User: What surface does this nanobody cover on heat shock protein 15 from Coprothermobacter?

Target: MRLDKFLKESGIIKRRTLAQRIIQAGYVKINGKLAKQSDPVKVDDMIEVDTPVAYTRYVVINVERPSKAELQERIKKTDDFS

Starting nanobody: QVQLQESGGGLVQAGGSLRLSCVASGRLASSSAMVWFRQAPGKERKFVAAIRLGRTIYAESVKGRFTISRDNAKNTVHLQMNSLKPEDTAVYYCHSRDSVTREDYWGKGTQVTVSS

In silico complex, binder last:
């Protein structure tokens, strides 16, 4: 499944066009490598969504009925202040 | 500025166990995730396990066999690998992104070879 479709269908990003823009802006990595919209997503891939306002990591569980597990790495203002 | 160094790799027979360690030199925020990846010869790098603030997640291919743990006092993360299979043969990399500075750090890797 394409990365942009997976982000939308797994519920990570609500709209596919927004997913495409976020990927093109360089905010998405697969297994630590900068990703492209059409990159294939596989079970056990780690997807990082790292924007100026939020950082979240996901592990792909299923690509046929897209699902993910979230590693709770959201960057909140309280987490950013030491 | 932060350097990650893996250790504990080696040659082991199928069904055996190994314990990998990754030591961070320098200051890495304790809220930063520590991640293990692996890369088999001729293959792309793949996620293995991650830990952040006591929460863990595993690749399905290693769930129930591998255990990740972290000792913040020693800036060290461990990967206990049990019931090893030949398909676990890879270079294992430690990775972190500091949650405060947003800097990415990668270790140089440690080789794990599982013979049948």
């Amino acid at each position: 499944m394409r990365l942009d479709k997976f982000l939308k269908e797994s519920g990570i990003i609500k709209r596919r066009t927004l997913a495409q823009r976020i990927i093109q802006a360089g905010y998405v990595k697969i297994n630590g490598k900068l990703a492209k919209q059409s990159d294939p997503v596989k079970v056990d891939d780690m997807i990082e969504v790292d924007t100026p306002v939020a950082y979240t990591r996901y592990v792909v569980i299923n690509v046929e009925r897209p699902s993910k597990a979230e590693l709770q790495e959201r960057i909140k203002k309280t987490d950013d202040f030491s | 500025q932060v350097q990650l160094q893996e250790s504990g790799g080696g040659l082991v027979q199928a069904g055996g166990s190994l314990r990998l360690s990754c030591v961070a030199s320098g200051r890495l925020a304790s809220s930063s995730a520590m991640v293990w990846f692996r890369q088999a010869p001729g293959k792309e790098r793949k996620f293995v396990a991650a830990i952040r603030l006591g929460r863990t997640i595993y690749a399905e291919s290693v769930k129930g066999r591998f255990t990740i743990s972290r000792d913040n006092a020693k800036n060290t993360v461990h990967l206990q690998m049990n019931s090893l299979k030949p398909e676990d043969t890879a270079v294992y990399y430690c990775h972190s992104r500091d949650s405060v500075t947003r800097e990415d750090y990668w270790g140089k890797g440690t080789q794990v070879t599982v013979s049948s």

Reply: It covers a set of strands and their adjoining loops. The nanobody's framework meets target Asn31, Asp44, Met46 and Val59, CDR2 reaches the target loop around Gln72, and CDR3 faces target Lys29, Asp50 and Tyr55. Numbering is sequential along each chain, with no antibody scheme. All structures and outcomes here are computed predictions, not measurements.

User: What comes of swapping binder Arg52 to Gln and Asp104 to Arg?

Reply: The modelled interface improves greatly, and this design becomes the baseline. Arg52 lay against target Gln72 and Glu73, whereas Gln52 hydrogen-bonds to target Arg57. Position 104 trades a salt bridge with target Lys29 for bridges to Glu48 and Asp50, which may outweigh having like-charged Lys29 nearby. The pose also shifts, and neither swap can be credited alone.

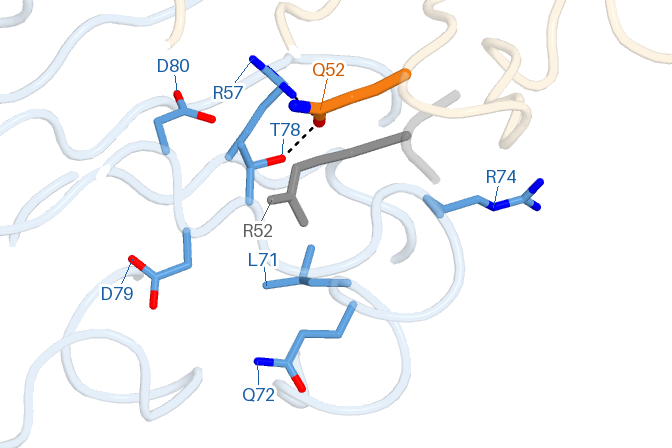
Arg52 to Gln, with the old side chain gray, the new one orange and target residues, including Arg57 and Gln72, blue. Dashes in these pictures mark polar contacts in a single prediction; the text follows the consensus of the predictions, so the two can differ.

User: And Ala50 to Asp with Ile57 to Val?

Reply: The pair is predicted to be beneficial and is carried forward. Binder Ala50 had no stable partner, but the aspartate forms a salt bridge with target Arg57, a plausible source of the gain. As the pose shifts, the smaller Val57 rests on target Leu71, while Ile57 met Val59, Arg74 and Ile75.

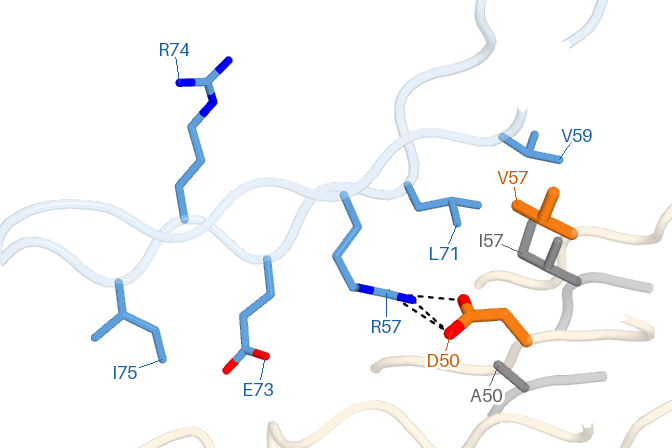
Ala50 to Asp and Ile57 to Val, with target Arg57, Val59 and Leu71.

User: What about Ala33 to Glu, Arg97 to His and Arg104 to Leu?

Reply: The calculation strongly disfavors them, so the baseline stays. Glu33 pairs with target Arg57, which alanine only grazed. His97 and Leu104 still touch target Tyr55 and Lys29 respectively, but the arginines' bridges to target Glu48 and Asp50 vanish, along with framework hydrogen bonds to Asn31 and Asp44. Those losses probably outweigh the new pairing.

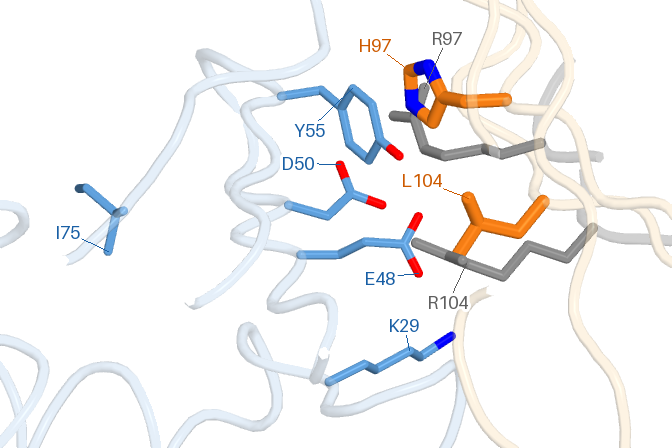
Arg97 to His and Arg104 to Leu, with target Lys29, Glu48, Asp50 and Tyr55.

User: How does Arg97 to His fare with Ser99 to His?

Reply: The modelled interface deteriorates sharply. His99 lies against target Tyr55 and Ile75, where serine only brushed Ile75, and His97 hydrogen-bonds to Tyr55. Histidine is mostly uncharged, however, and these contacts apparently cannot replace Arg97's salt bridge to target Asp50.

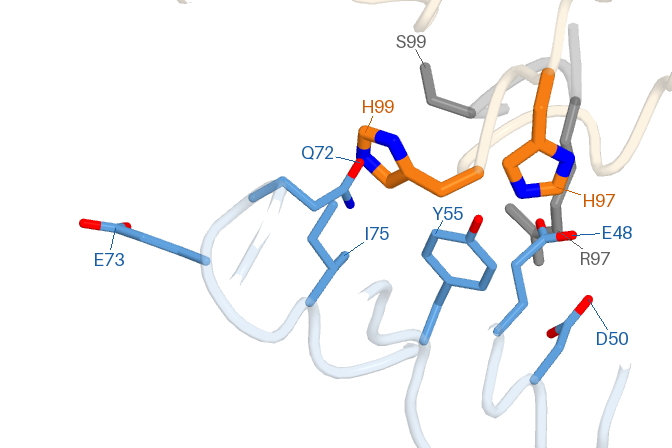
Arg97 to His and Ser99 to His, with target Asp50, Tyr55 and Ile75.

User: What happens with Ser31 to Glu and binder Asp50 to Val?

Reply: This design is predicted to be highly deleterious, and the nanobody cannot be placed reliably. Ser31 had no lasting contact, while valine cannot reproduce the aspartate's bridge to target Arg57. That loss is the likelier cause, though Glu31 may contribute.

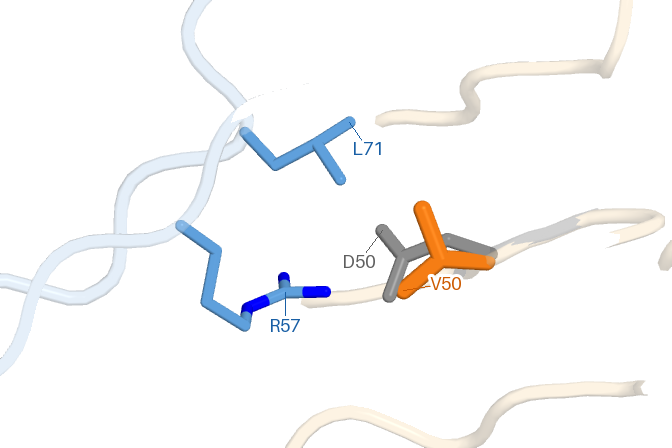
Binder Asp50 to Val, laid onto the baseline pose, with target Arg57 and Leu71.

User: And Ser31 to Thr with Arg97 to Tyr?

Reply: They are strongly disfavored by the calculation. Neither serine nor threonine at 31 holds a contact. Tyr97 stays against target Tyr55 but offers no charge to target Asp50, and binder Arg104 loses its bridge to that acid too. Aromatic packing seems a poor substitute here.

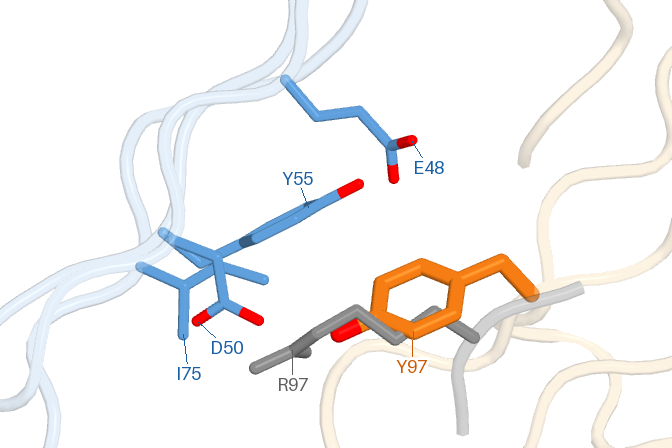
Arg97 to Tyr, with target Glu48, Asp50 and Tyr55.

User: What do binder Asp50 to Ser and Gln52 to Arg do?

Reply: They are predicted to be very harmful, leaving no dependable model of the complex. Both original side chains engaged target Arg57. Removing the acid and adding a positive charge nearby could turn attraction into repulsion.

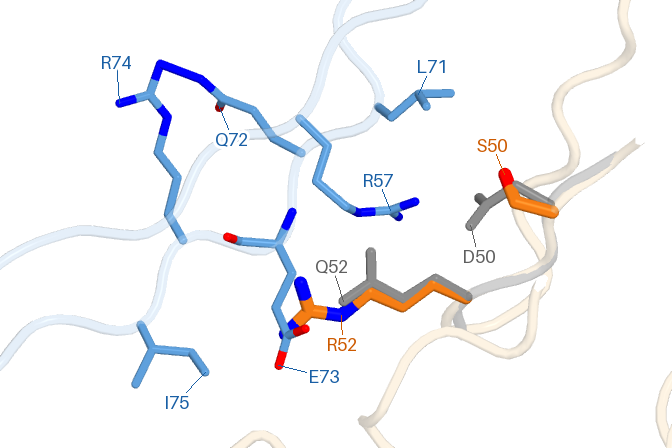
Binder Asp50 to Ser and Gln52 to Arg, overlaid on the baseline pose, with target Arg57, Gln72 and Glu73.

User: How about Arg55 to Tyr with Arg104 to Lys?

Reply: The modelled interface deteriorates, and the pose shifts. Position 55 exchanges faint contact with target Glu70 and Leu71 for faint contact with Arg74. Lys104 remains near target Lys29 and keeps the bridge to Asp50 but loses Glu48. Arginine's broad charged tip may span both acids better, although the swaps' effects cannot be separated.

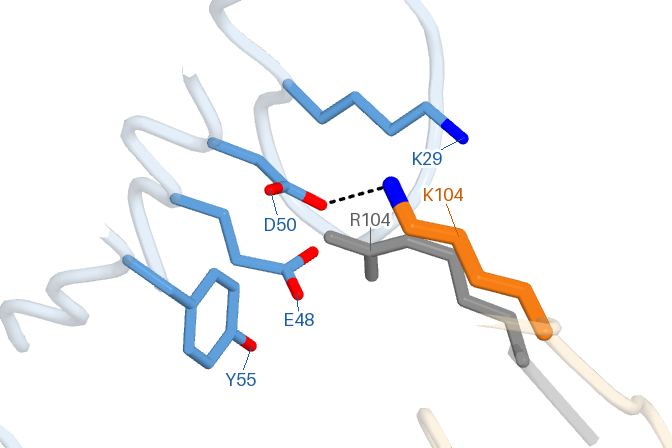
Arg104 to Lys, with target Lys29, Glu48 and Asp50.

User: What follows from Leu53 to Arg, Tyr58 to Leu and Val100 to Ser?

Reply: The calculation favors this design, and all three swaps join the baseline. Unlike leucine, Arg53 skims target Glu73, Ile75 and Asp79, so its charge may suit the nearby acids. Positions 58 and 100 have no persistent target contact before or after. Such light contacts do not fully explain the gain.

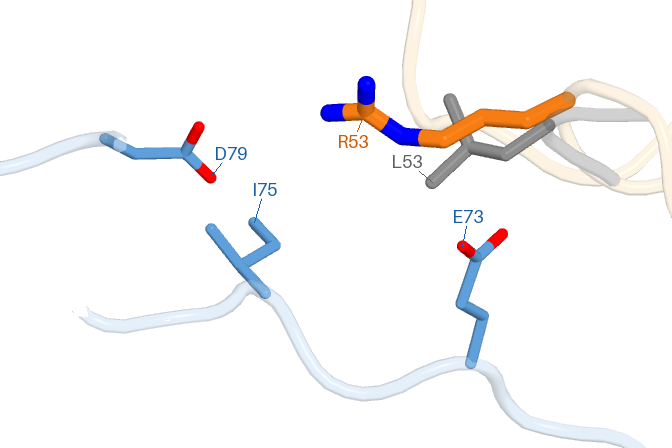
Leu53 to Arg, with target Glu73, Ile75 and Asp79.

User: And Arg55 to Gly with Val57 to Leu?

Reply: That combination is predicted to be strongly deleterious. In the current baseline, Arg55 hydrogen-bonds to the backbone of target Leu71 and leans on Glu73, and glycine does neither. Leu57 meets target Val59 instead of Leu71, while binder Gln52 loses its bond to the Glu73 backbone. Together these changes seem to loosen CDR2 from the target loop.

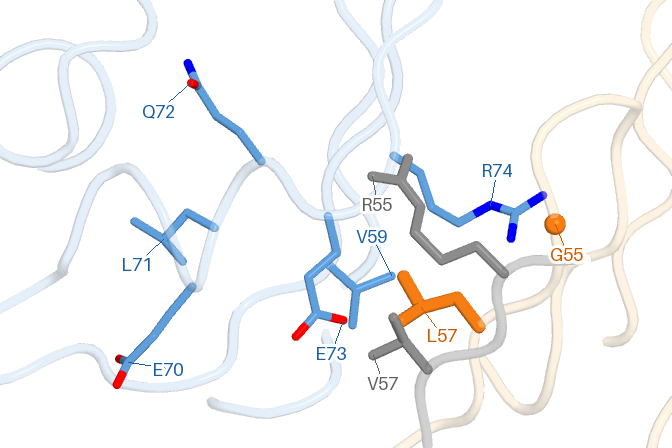
Arg55 to Gly and Val57 to Leu, with target Val59, Leu71 and Glu73.

User: What about binder Asp50 to Ala and Arg104 to Glu?

Reply: The modelled interface deteriorates greatly. Ala50 gives up the bridge to target Arg57. Glu104 pairs with target Lys29 in place of Glu48 and Asp50, acids it would be expected to repel. Binder Arg102 picks up target Asp50, evidently without making up the difference.

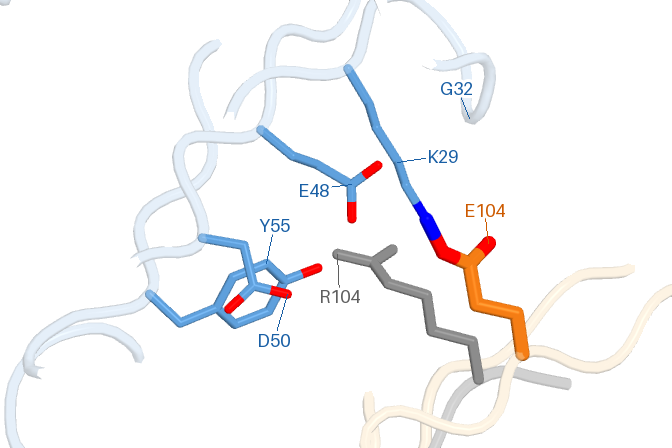
Arg104 to Glu, with target Lys29, Glu48 and Asp50.

User: How do Val35 to Tyr and Arg97 to Met fare?

Reply: The calculation heavily disfavors them and yields no trustworthy placement. Val35 sat against target Met46, where a tyrosine ring may be too bulky. Methionine is long like Arg97 but lacks the charge that paired with target Asp50. Either swap could be responsible.

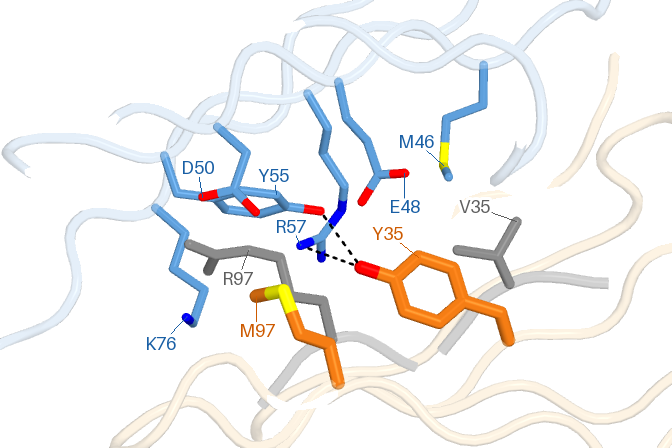
Val35 to Tyr and Arg97 to Met, with target Met46, Asp50 and Tyr55.

User: And binder Asp50 to Ser with Ala59 to Gly?

Reply: A large harmful effect is predicted. Ser50 does not hold target Arg57, and Gly59 only grazes target Asp44, where alanine's methyl group offered more surface. The framework finds new contacts, but binder Gln52 loses its bond to Arg57 and Val35 leaves target Met46, suggesting that the disruption spreads.

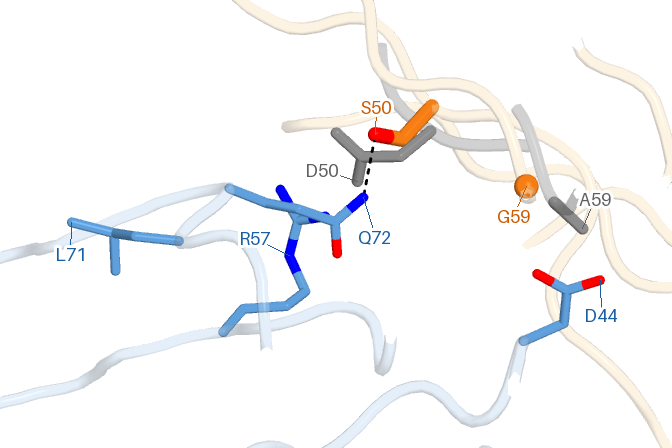
Binder Asp50 to Ser and Ala59 to Gly, with target Asp44 and Arg57.

User: What comes of Ala33 to Gly with Arg104 to Met?

Reply: This design is predicted to be deleterious. Position 33 brushes target Arg57 either way. Uncharged Met104 merely skims the target patch where arginine bridged Glu48 and Asp50. That probably explains some of the decline, even though binder Arg102 now pairs with target Asp50. Framework links to target Asn31 and Asp45 also go.

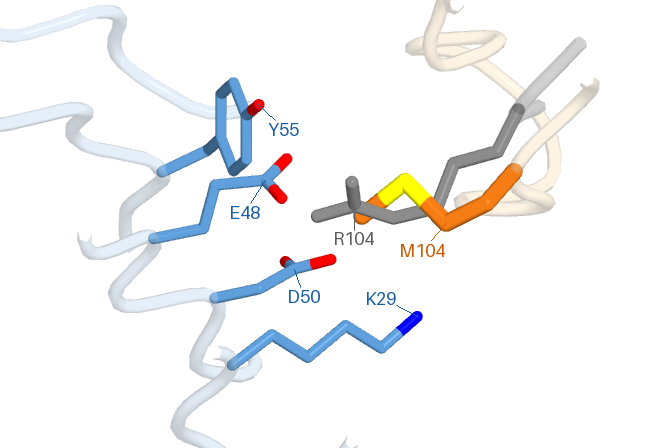
Arg104 to Met, with target Lys29, Glu48, Asp50 and Tyr55.

User: What about Ser31 to Arg and Arg97 to Asn?

Reply: They are strongly disfavored by the calculation. Ser31 lightly touches target Ile75 in this baseline, while Arg31 finds no stable partner. Asn97 hydrogen-bonds to target Glu48 and Tyr55 but drops the Asp50 bridge. Binder Arg102 again takes up that acid, which suggests that it matters which position supplies the charge.

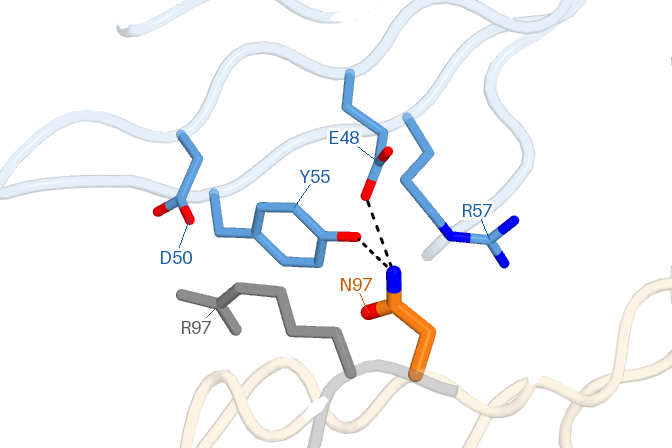
Arg97 to Asn, with target Glu48, Asp50 and Tyr55.

User: And Gln52 to Arg with Arg53 to Leu?

Reply: With these starting residues restored, the modelled interface deteriorates sharply. Arg52 pairs with target Asp80, abandoning glutamine's hydrogen bonds to Arg57 and the Glu73 backbone, and Leu53 loses arginine's light contacts. The pose shifts, and binder Val57 moves from target Leu71 to Val59. A new salt bridge apparently does not repay displacing CDR2.

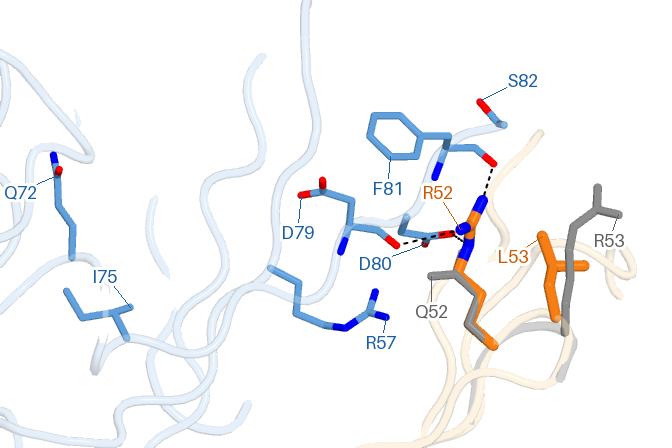
Gln52 to Arg and Arg53 to Leu, with target Arg57, Asp79 and Asp80.

User: What happens with binder Asp50 to Gly, Gln52 to Leu and Arg104 to Trp?

Reply: The swaps are predicted to be very harmful, and the nanobody's position becomes uncertain. The old side chains made salt bridges or hydrogen bonds with target Arg57, Glu48 and Asp50. Their largely nonpolar replacements would probably leave those charges unpaired.

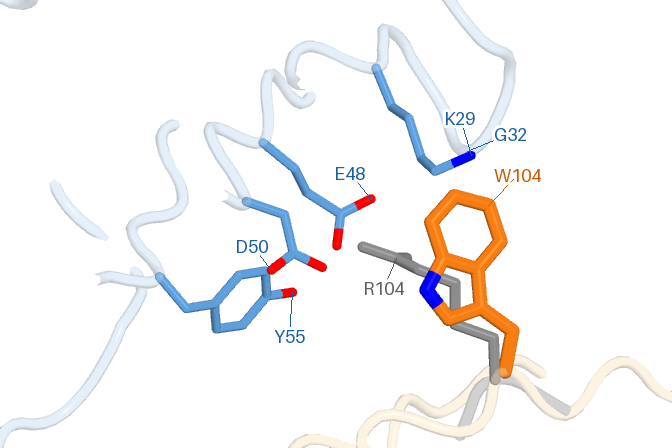
Arg104 to Trp, superimposed on the baseline pose, with target Lys29, Glu48 and Asp50.

User: Which design comes out best overall?

Reply: The best carries Ala50 to Asp, Arg52 to Gln, Leu53 to Arg, Ile57 to Val, Tyr58 to Leu, Val100 to Ser and Asp104 to Arg. It is strongly favored over the start, with a confidently modelled interface.

Its sequence: QVQLQESGGGLVQAGGSLRLSCVASGRLASSSAMVWFRQAPGKERKFVADIQRGRTVLAESVKGRFTISRDNAKNTVHLQMNSLKPEDTAVYYCHSRDSSTRERYWGKGTQVTVSS

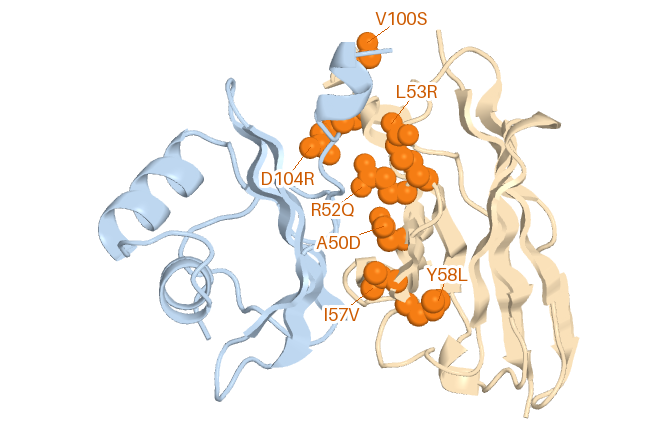
The whole final complex, with the target pale blue, the binder pale orange and side chains that differ from the start as orange spheres.

User: What does this target want from a binder?

Reply: The predictions favor matching the charges on its strands. Target Arg57 is best met by an acid at binder position 50 and a neutral hydrogen-bonding glutamine at 52. The target's acidic patch suits arginine at 104, spanning Glu48 and Asp50, and at 97, pairing with Asp50 while lying against Tyr55.

Around these, the favored design keeps hydrophobic binder Val35, Phe37 and Phe47 over target Met46, and binder Ala59, Glu60 and Ser61 beside target Asp44. Binder Arg55 and a compact Val57 hold the target loop at Leu71.

The calculation disfavors designs that remove the acid at 50, replace arginine at 97 or 104, or return arginine to 52. Bulk at 35 and glycine at 55 or 59 also look risky, on thinner evidence. Because every design combines swaps, these preferences are inferred, and they are firmest where several different replacements point the same way.